# Shaping a nanobody against a phage gp6-like connector protein

The target is a phage gp6-like head-tail connector protein, and the binder is a 112-residue nanobody.

Target sequence: MCSNKLLDKKPLSVPDQEPVDLESVKEFMNVDFDEKNNTISSLIIAARTLLEDKYDIGIVKKRLQVVVDNSCGGIELPGFPVSNISAVDKDGAVVDLNTIGGDVVYVESPCSCYLKISYDSGYEIADVPEVYKTAIKEQVTWMFSNLNDVEVAKTIAPLAEVNLLPYRRNGFGVFL

Starting nanobody: EVQLVESGGGLVQAGGSLRLSCVASGIDVENALMAWYRQPPGNERDWVATIVGDLTQYADSVKGRFTVSRDNAKNTLYLQMNSLEPEDTATYYCWDVVNDIWGQGTLVTVSS

Here is the predicted structure of the unmutated complex.
């Protein structure tokens, strides 16, 4: 009997580039020197990752894989928007999925107690919404200003939250 | 999944040195916002050091004695601890700040 659990979630790829470049972030932060360039570049990655995790969204396209112990109900895939969805069972055999709303997938009867689902999460760089790019810049600014207090640095920047709260997803879910 | 495994702790005499390691999987430490924390016996965790890009920052109590570094080829974060004092006795943790993942910790005991 299946337990209706997310058993695993992992990236299968990393983004080749970030949706904002170093110079645009430096301009946003009013930084006109170069000695912090590596740090700001690392913070762009950190900020994008934090926002994707906190809001359960995909900002930049990457391949994800989830393993679930139930296919009887609808499964909401994390990291919306999602595309190129495929699944295999425990033996590696292809399982056909039906979709609702683009990100809820299911297998009709018979149910599967094991399903490995692979899919693309996020936008192509050219298609990343401007509100996401602005939120990243706000988050980098927040992190950079608070590096001596890491508990604060890991929180969501207030302006980033205002911009992203309407886009928040609830994460993995199983629906009947 | 992201995992962090600390090692290198042990018993050392005051004035001695230790190097702690934090081996990461599921992330690249090169681009990560990483921190070291320590928890003295019976106390809360205290910040020790932060590293992101080329920037390092240290708590005043360890500045000049501790150095954070990383080896990207081994995906490992290091904490070099010199001139150890009994007050440095604690369990030391590495932390992937963005993913909010802590290692299991490694105990450092500094005897006088």
């Amino acid at each position: 009997m299946c337990s209706n659990k997310l058993l695993d979630k992992k990236p299968l790829s990393v983004p080749d580039q970030e949706p904002v470049d170093l110079e645009s972030v430096k301009e946003f932060m009013n930084v006109d020197f170069d000695e912090k360039n590596n740090t700001i570049s690392s913070l762009i990655i950190a900020a994008r990752t934090l926002l994707e995790d906190k809001y359960d969204i995909g900002i930049v396209k990457k391949r994800l894989q989830v393993v679930v112990d139930n296919s009887c109900g609808g499964i909401e895939l994390p990291g919306f928007p999602v595309s190129n969805i495929s699944a295999v069972d425990k033996d590696g055999a292809v399982v056909d999925l039906n979709t609702i709303g683009g990100d809820v997938v299911y297998v009709e009867s018979p149910c599967s107690c094991y399903l490995k689902i692979s899919y693309d999460s996020g936008y192509e760089i050219a298609d990343v919404p401007e509100v996401y790019k602005t939120a990243i810049k706000e988050q980098v600014t927040w992190m950079f200003s608070n590096l001596n207090d890491v508990e604060v640095a890991k929180t969501i920047a207030p302006l980033a939250e205002v911009n992203l709260l309407p886009y928040r997803r609830n994460g993995f879910g199983v629906f009947l | 999944e992201v995992q962090l495994v600390e090692s290198g702790g042990g018993l050392v005499q005051a004035g001695g040195s230790l190097r702690l390691s934090c081996v990461a999987s599921g992330i690249d430490v090169e681009n990560a916002l990483m921190a070291w924390y320590r928890q003295p016996p019976g106390n809360e965790r205290d910040w020790v050091a932060t590293i992101v890009g080329d920037l390092t920052q240290y708590a005043d109590s360890v500045k000049g004695r501790f150095t954070v570094s990383r080896d990207n080829a081994k995906n490992t974060l290091y904490l070099q601890m010199n001139s150890l004092e009994p007050e440095d006795t604690a369990t030391y943790y590495c932390w992937d700040v963005v993913n909010d993942i802590w290692g299991q910790g490694t105990l450092v005991t500094v005897s006088s």

The site on the target has two neighbouring parts. One runs from Lys36 along a helix carrying Asn38, Thr39, Ser42, Leu43, Ile45, Ala46, Thr49 and Leu50. The other includes loop residues Leu147 and Asn148 and helical Val150, Glu151, Ala153 and Lys154.

Numbering is sequential along each chain, without an antibody scheme, and CDR1 to CDR3 are the nanobody's binding loops. All structures and binding effects here are computed, and none has been tested experimentally. Each step changes the current lead, initially the starting nanobody, and is compared with it.

## V97I + V98F + D100W

Does V97I + V98F + D100W reduce binding to the target?

Prediction: Yes, greatly. In CDR3, Val97 rests on target Val150 and Lys154, Val98 meets target Ala46, Thr49 and Leu50, and Asp100 forms a salt bridge with target Lys154. The variant has no reliable docked structure. Added bulk and the missing charge are both possible causes, and the changes are dropped.

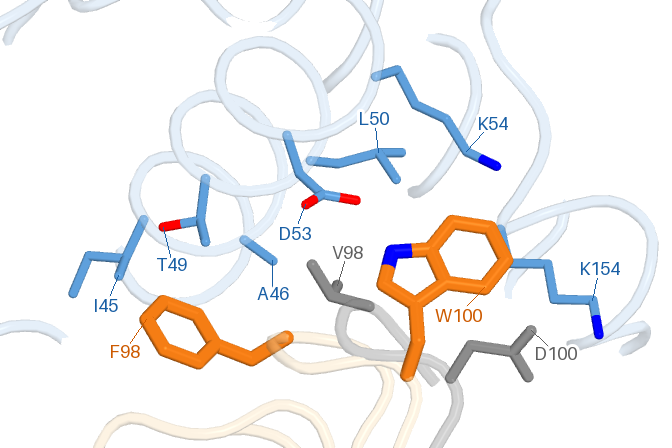
V98F and D100W near target Ala46, Thr49, Leu50 and Lys154, with old side chains gray, new ones orange and target residues blue. Each close-up shows one of several predicted models, with close polar atoms joined by dashes; the text follows the consensus of the predictions, so the two can differ.

## T50V + D54L + Q57L

Would ordering T50V + D54L + Q57L give a better binder?

Prediction: No, a much worse one. In CDR2, Thr50 touches target Val150, while Asp54 hydrogen-bonds to target Asn38 and Gln57 to the backbone of target Asn148. Leucine side chains can make neither bond, which may be why no dependable binding position emerges. The lead stands.

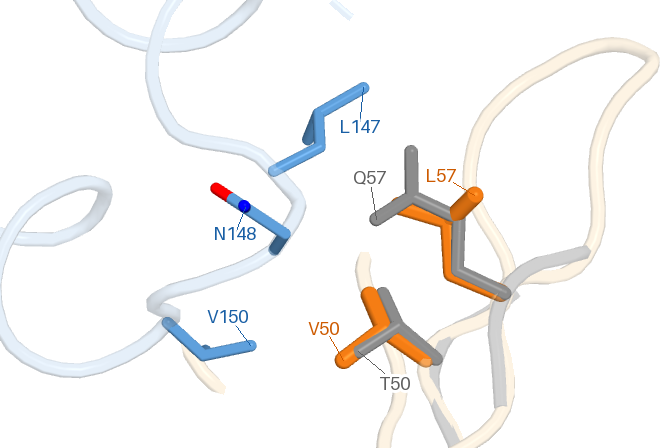
Q57L and T50V, overlaid on the earlier pose, beside target Leu147, Asn148 and Val150.

## L33F

Does L33F give better affinity than the current lead?

Prediction: No, about equal affinity. Leu33 in CDR1 only grazes target Leu147, whereas phenylalanine reaches the nonpolar patch of Leu43, Ala46, Leu147 and Ala153. The binder's Asp100 loses its salt bridge, however, perhaps offsetting the extra packing. The change is not kept at this step.

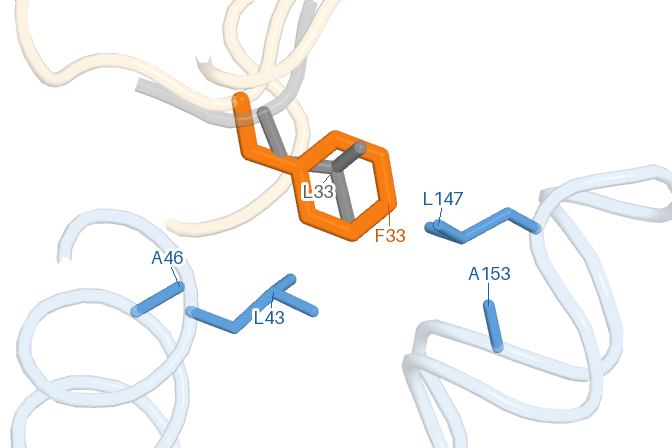
L33F among target Leu43, Ala46, Leu147 and Ala153.

## N31T

What is the binding outcome of N31T?

Prediction: Essentially unchanged binding. Asparagine and threonine at this CDR1 position both lie against target Ile45, so the swap appears to preserve the residue's role. The starting design remains the lead.

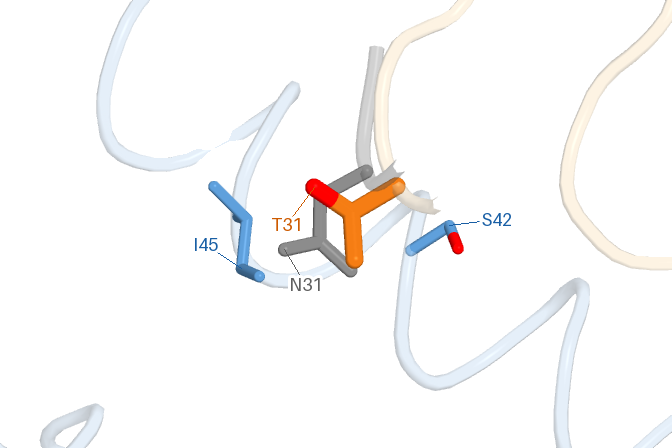
N31T beside target Ser42 and Ile45.

## N31T + L33F + Q57K

With N31T + L33F + Q57K, would the nanobody hold the target more firmly?

Prediction: Yes, far more firmly, and this becomes the current lead. Thr31 stays on target Ile45, and Phe33 covers the nonpolar patch, this time with the Asp100 salt bridge intact. Lys57 keeps glutamine's contact with target Leu147 but loses those with Asn148. The first two changes are each neutral alone and Q57K is never isolated, so the credit belongs to the combination.

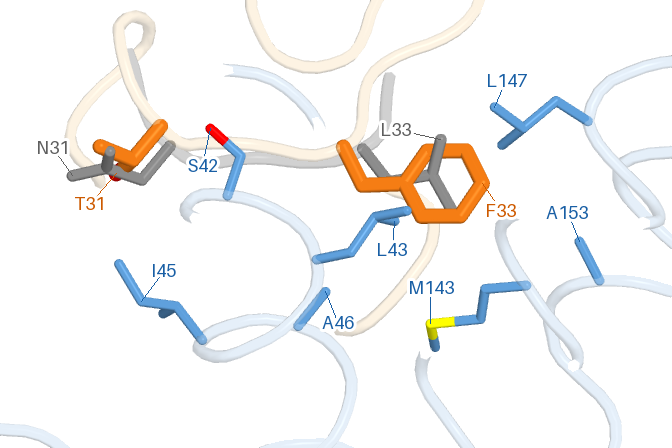
L33F and N31T against target Leu43, Ile45, Ala46, Leu147 and Ala153.

## T31N + V52F + V97I

Is the T31N + V52F + V97I version a better binder than the current lead?

Prediction: No, a much poorer one, with no trustworthy placement. Val52 in CDR2 sits among target Thr39, Leu43 and Leu147, where a ring may not fit. The reversal at binder position 31, beside target Ile45, and the larger residue at 97, beside target Val150, could also contribute. None is kept.

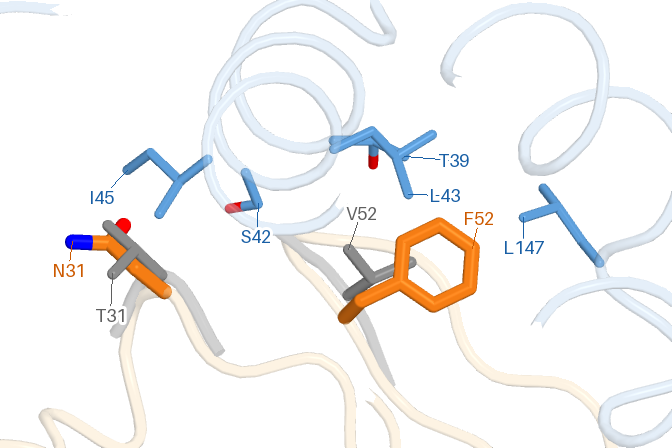
V52F and T31N near target Thr39, Leu43, Ile45 and Leu147.

## V98W

Does V98W weaken binding?

Prediction: Yes, sharply. Val98 lies against Ala46, Thr49 and Leu50 on the target helix, and with tryptophan the complex cannot be modelled with confidence. This single change suggests that there is too little room for a large ring. Valine stays.

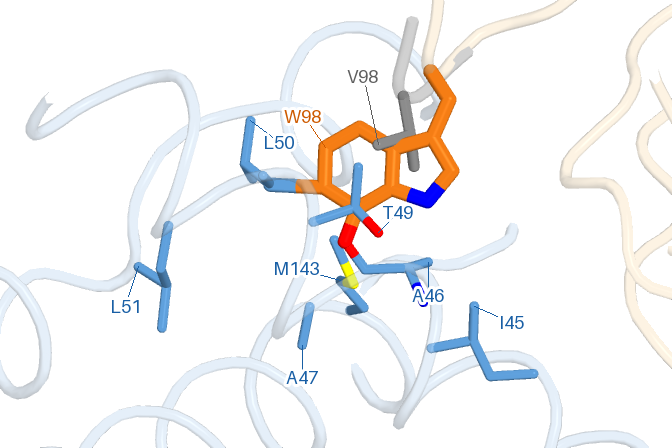
V98W beside target Ala46, Thr49 and Leu50.

## V52L

Would ordering V52L give a better binder?

Prediction: No, a much worse one. Leucine keeps the backbone hydrogen bond to target Thr39 and the contact with Leu43, but trades Leu147 for Ser42. The binder's Leu55 also loses touch with target Lys36. Valine, which stays, seems better shaped to bridge the two parts of the site.

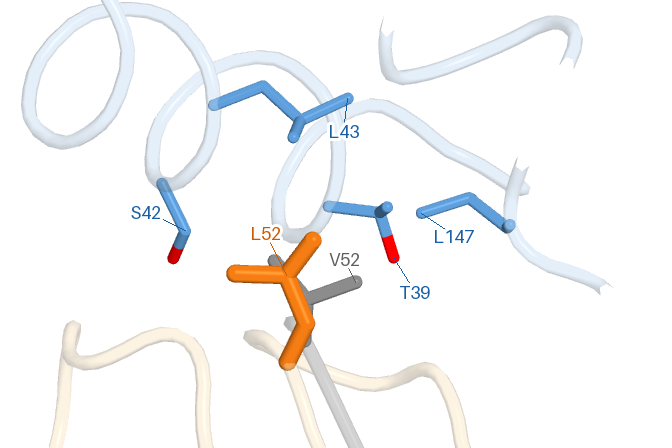
V52L among target Thr39, Ser42, Leu43 and Leu147.

## T31I + K57N

Does T31I + K57N improve on the current lead's affinity?

Prediction: No, affinity is about equal. Ile31 keeps the contact with target Ile45 and adds a backbone hydrogen bond to Ser42. Asn57 replaces lysine's packing against target Leu147 with a hydrogen bond to that residue's backbone. The binder's Phe33 and Tyr37 reach target Val150, while its Asp100 salt bridge disappears. Gains and losses may cancel, and the lead stands.

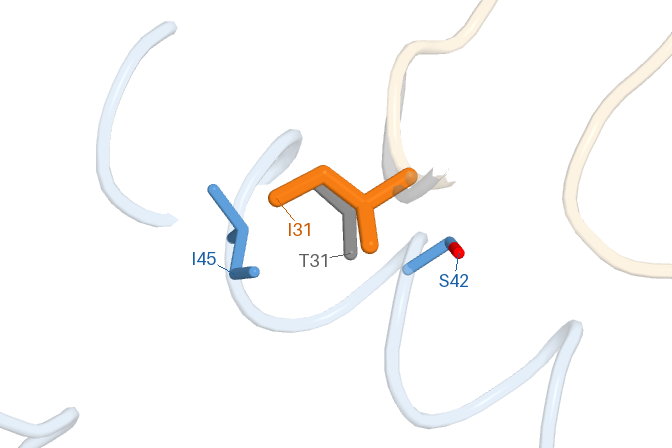
T31I beside target Ser42 and Ile45.

## L55V

How does L55V affect binding?

Prediction: Binding improves, making this the current lead. Like leucine, Val55 in CDR2 touches target Lys36, Thr39 and Leu147 and bonds to Thr39 through its backbone. Elsewhere, the binder's Phe33 and Tyr37 gain target Val150, Thr50 loses it, and the Asp100 salt bridge goes. The shorter side chain may let the nanobody settle better, but similar shifts bring no gain in the previous step, so contacts alone do not explain this.

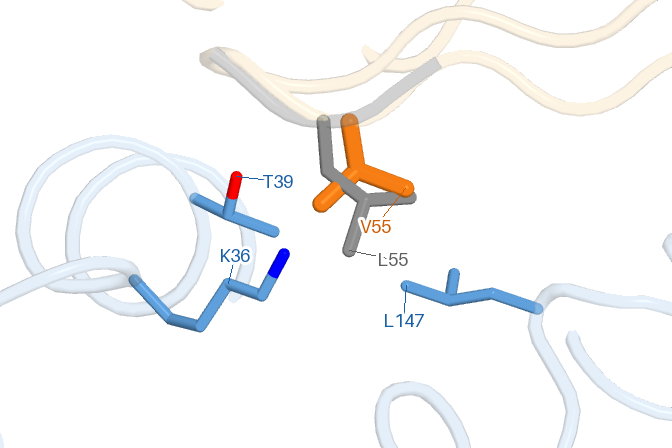
L55V beside target Lys36, Thr39 and Leu147.

## F33D

With F33D, would the nanobody grip more firmly?

Prediction: No, far less firmly. Phe33 now contacts target Leu43, Ala46, Leu147, Val150 and Ala153, and aspartate leaves no credible complex. Losing the ring and putting a charge against this nonpolar patch are probably both costly. Phenylalanine stays.

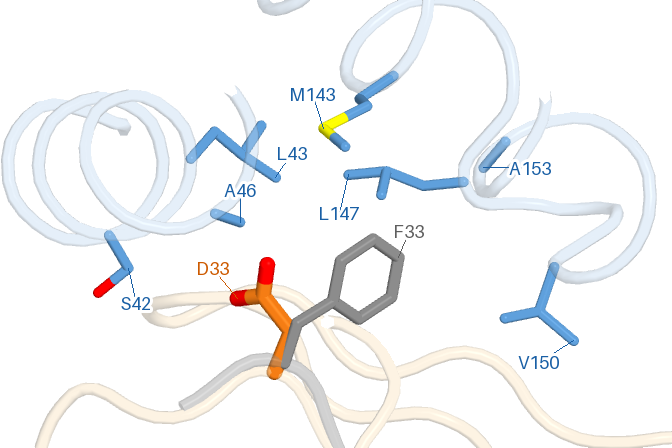
F33D, overlaid on the earlier pose, among target Leu43, Ala46, Leu147, Val150 and Ala153.

## F33M + G53P

Is the F33M + G53P version the better binder?

Prediction: No, it is much poorer and is dropped. Methionine only brushes the patch that Phe33 covers. In CDR2, proline presses on target Asn38, Thr39 and Ser42, which Gly53 hardly reaches, but neighbouring Val52 loses its bond to target Thr39 and its contact with Leu43. Looser packing, a distorted loop or both could be responsible.

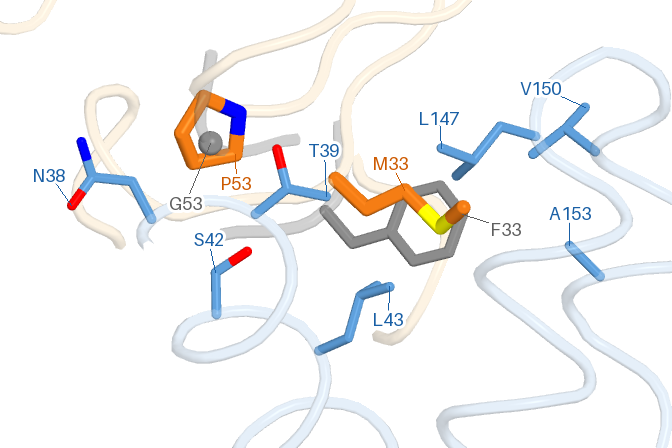
F33M and G53P near target Asn38, Thr39, Ser42, Leu43 and Leu147.

## F33R + D54I

Does F33R + D54I reduce binding?

Prediction: Yes, severely, and no reliable arrangement is found. Arginine brings a charge to the position facing the target's nonpolar patch, while isoleucine cannot make Asp54's side-chain hydrogen bond to target Asn38. Either could account for the loss, and neither is kept.

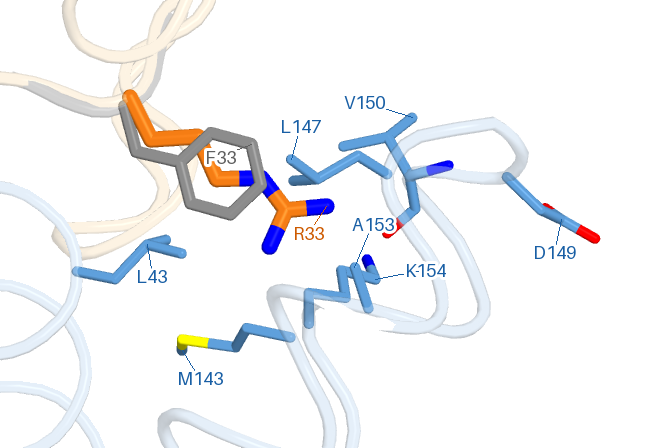
F33R, overlaid on the earlier pose, near target Leu43, Leu147, Val150 and Ala153.

## M34L + N99R

Would ordering M34L + N99R give a better binder?

Prediction: Yes, a better binder, and it becomes the current lead. Arg99 in CDR3 lies against target Thr49, which asparagine scarcely reaches. Position 34 in CDR1 has no consistent target contact with either residue, and the binder's Val52 stops packing against target Thr39. Arginine's reach is a plausible benefit, but Leu34 could act indirectly, and the two are not tested apart.

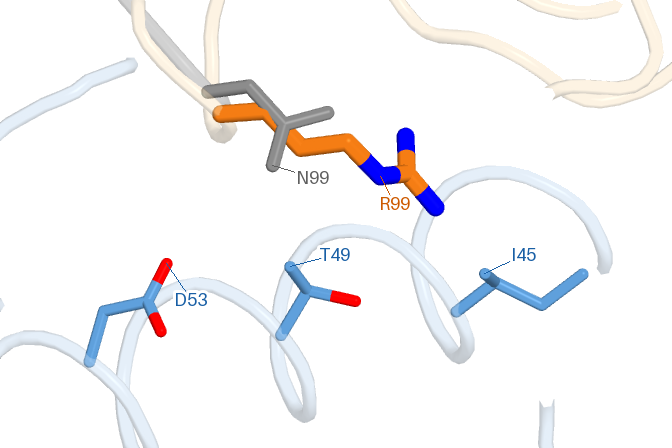
N99R near target Ile45, Thr49 and Asp53.

## F33M + G53D + D54R

Does F33M + G53D + D54R give better affinity than the current lead?

Prediction: No, much poorer affinity. Met33 again only skims the nonpolar patch. The binder's new Asp53 hydrogen-bonds to target Thr39, but Arg54 loses Asp54's hold on target Asn38 and Thr39. Backbone bonds also vanish from binder Thr31 to target Ser42, and from binder Val52 and Val55 to target Thr39. The new bonds apparently cannot replace that network, and the lead stands.

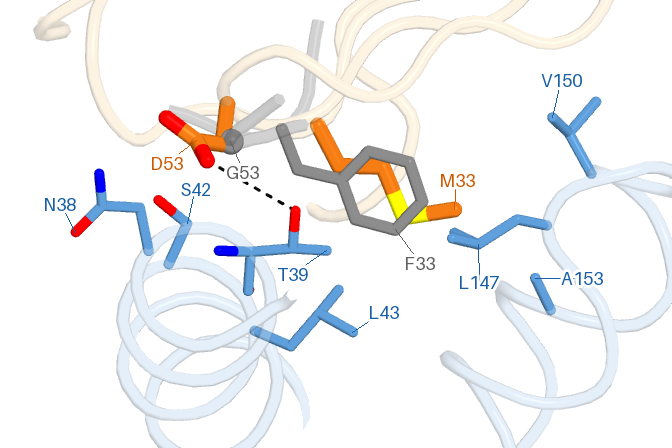
F33M and G53D near target Asn38, Thr39, Leu43 and Leu147.

## T31F + F33L + V98N

What is the binding outcome of T31F + F33L + V98N?

Prediction: Heavily impaired binding, with no convincing placement. Phe31 adds bulk near target Ser42 and Ile45, Leu33 removes the ring from the nonpolar patch, and Asn98 puts a polar group where valine meets target Ala46, Thr49 and Leu50. Their separate effects are unknown, and all are dropped.

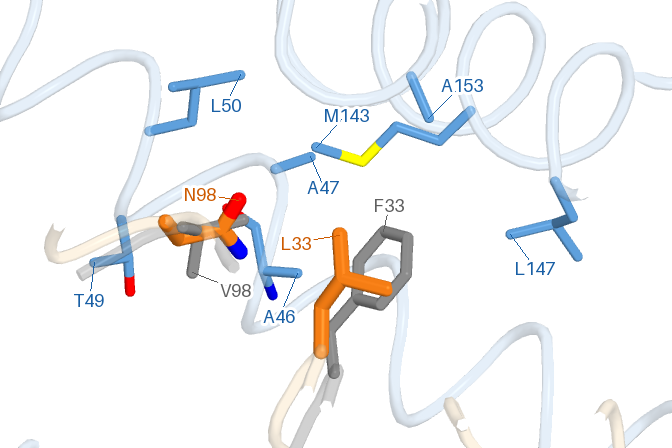
V98N and F33L near target Ala46, Thr49, Leu50 and Leu147.

## F33L + G53L

With F33L + G53L, would the nanobody hold on more firmly?

Prediction: No, far less firmly, and the modelled placement is unreliable. Leu33 probably covers less of the patch, though the starting design docks with it. Leu53 may crowd target Asn38, Thr39 and Ser42 or strain a turn that needs glycine. The lead stands.

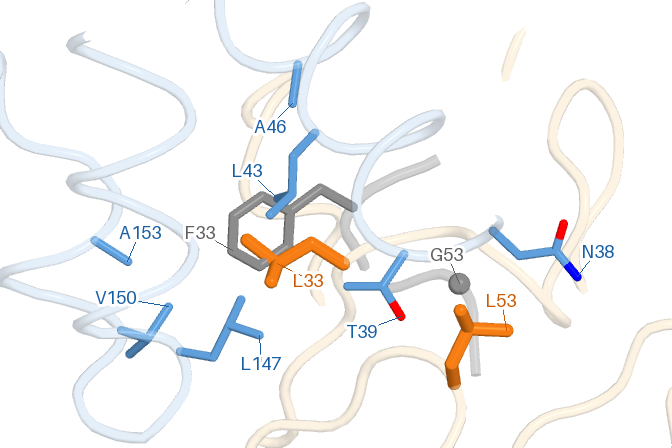
F33L and G53L near target Asn38, Thr39, Leu43 and Leu147.

## The resulting design

The best design carries N31T + L33F + M34L + L55V + Q57K + N99R. It is predicted to bind far better than the start, and its interface is modelled with confidence.

Final nanobody: EVQLVESGGGLVQAGGSLRLSCVASGIDVETAFLAWYRQPPGNERDWVATIVGDVTKYADSVKGRFTVSRDNAKNTLYLQMNSLEPEDTATYYCWDVVRDIWGQGTLVTVSS

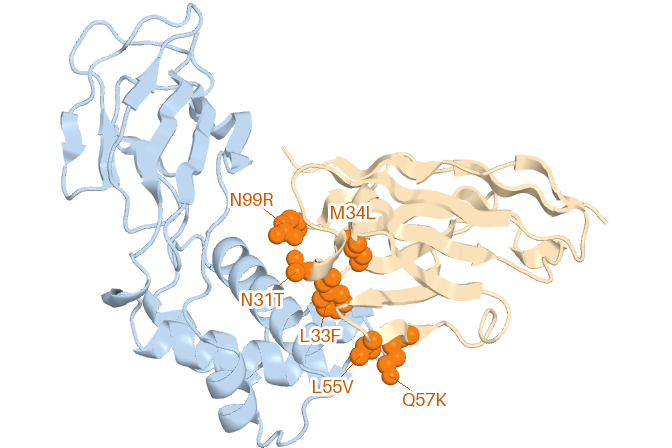
The whole final complex, with the target pale blue, the binder pale orange and side chains that differ from the start as orange spheres.

## What this target wants from a binder

The predictions favor an aromatic ring at binder position 33, over target Leu43, Ala46, Leu147, Val150 and Ala153, although it pays off only in combination. Compact valines suit binder positions 52 and 55, near target Thr39 and Leu147, and position 98, against target Ala46, Thr49 and Leu50. The binder's Tyr37, Trp47, Trp95 and Val97 surround target Val150.

Around that core, the favored design keeps Gly53, Asp54's hydrogen bond to target Asn38, and the CDR2 backbone bonds to target Thr39. Binder positions 31 and 57 appear more tolerant, with threonine meeting target Ile45 and lysine ultimately hydrogen-bonding to target Asn148. Arg99, adopted together with Leu34, extends the interface to target Thr49, while the Asp100 salt bridge appears dispensable.

The predictions most clearly disfavor a negative charge at binder position 33, a longer side chain at 52 and a large ring at 98. Every variant replacing Gly53 or Asp54 also fares much worse, though always alongside other changes.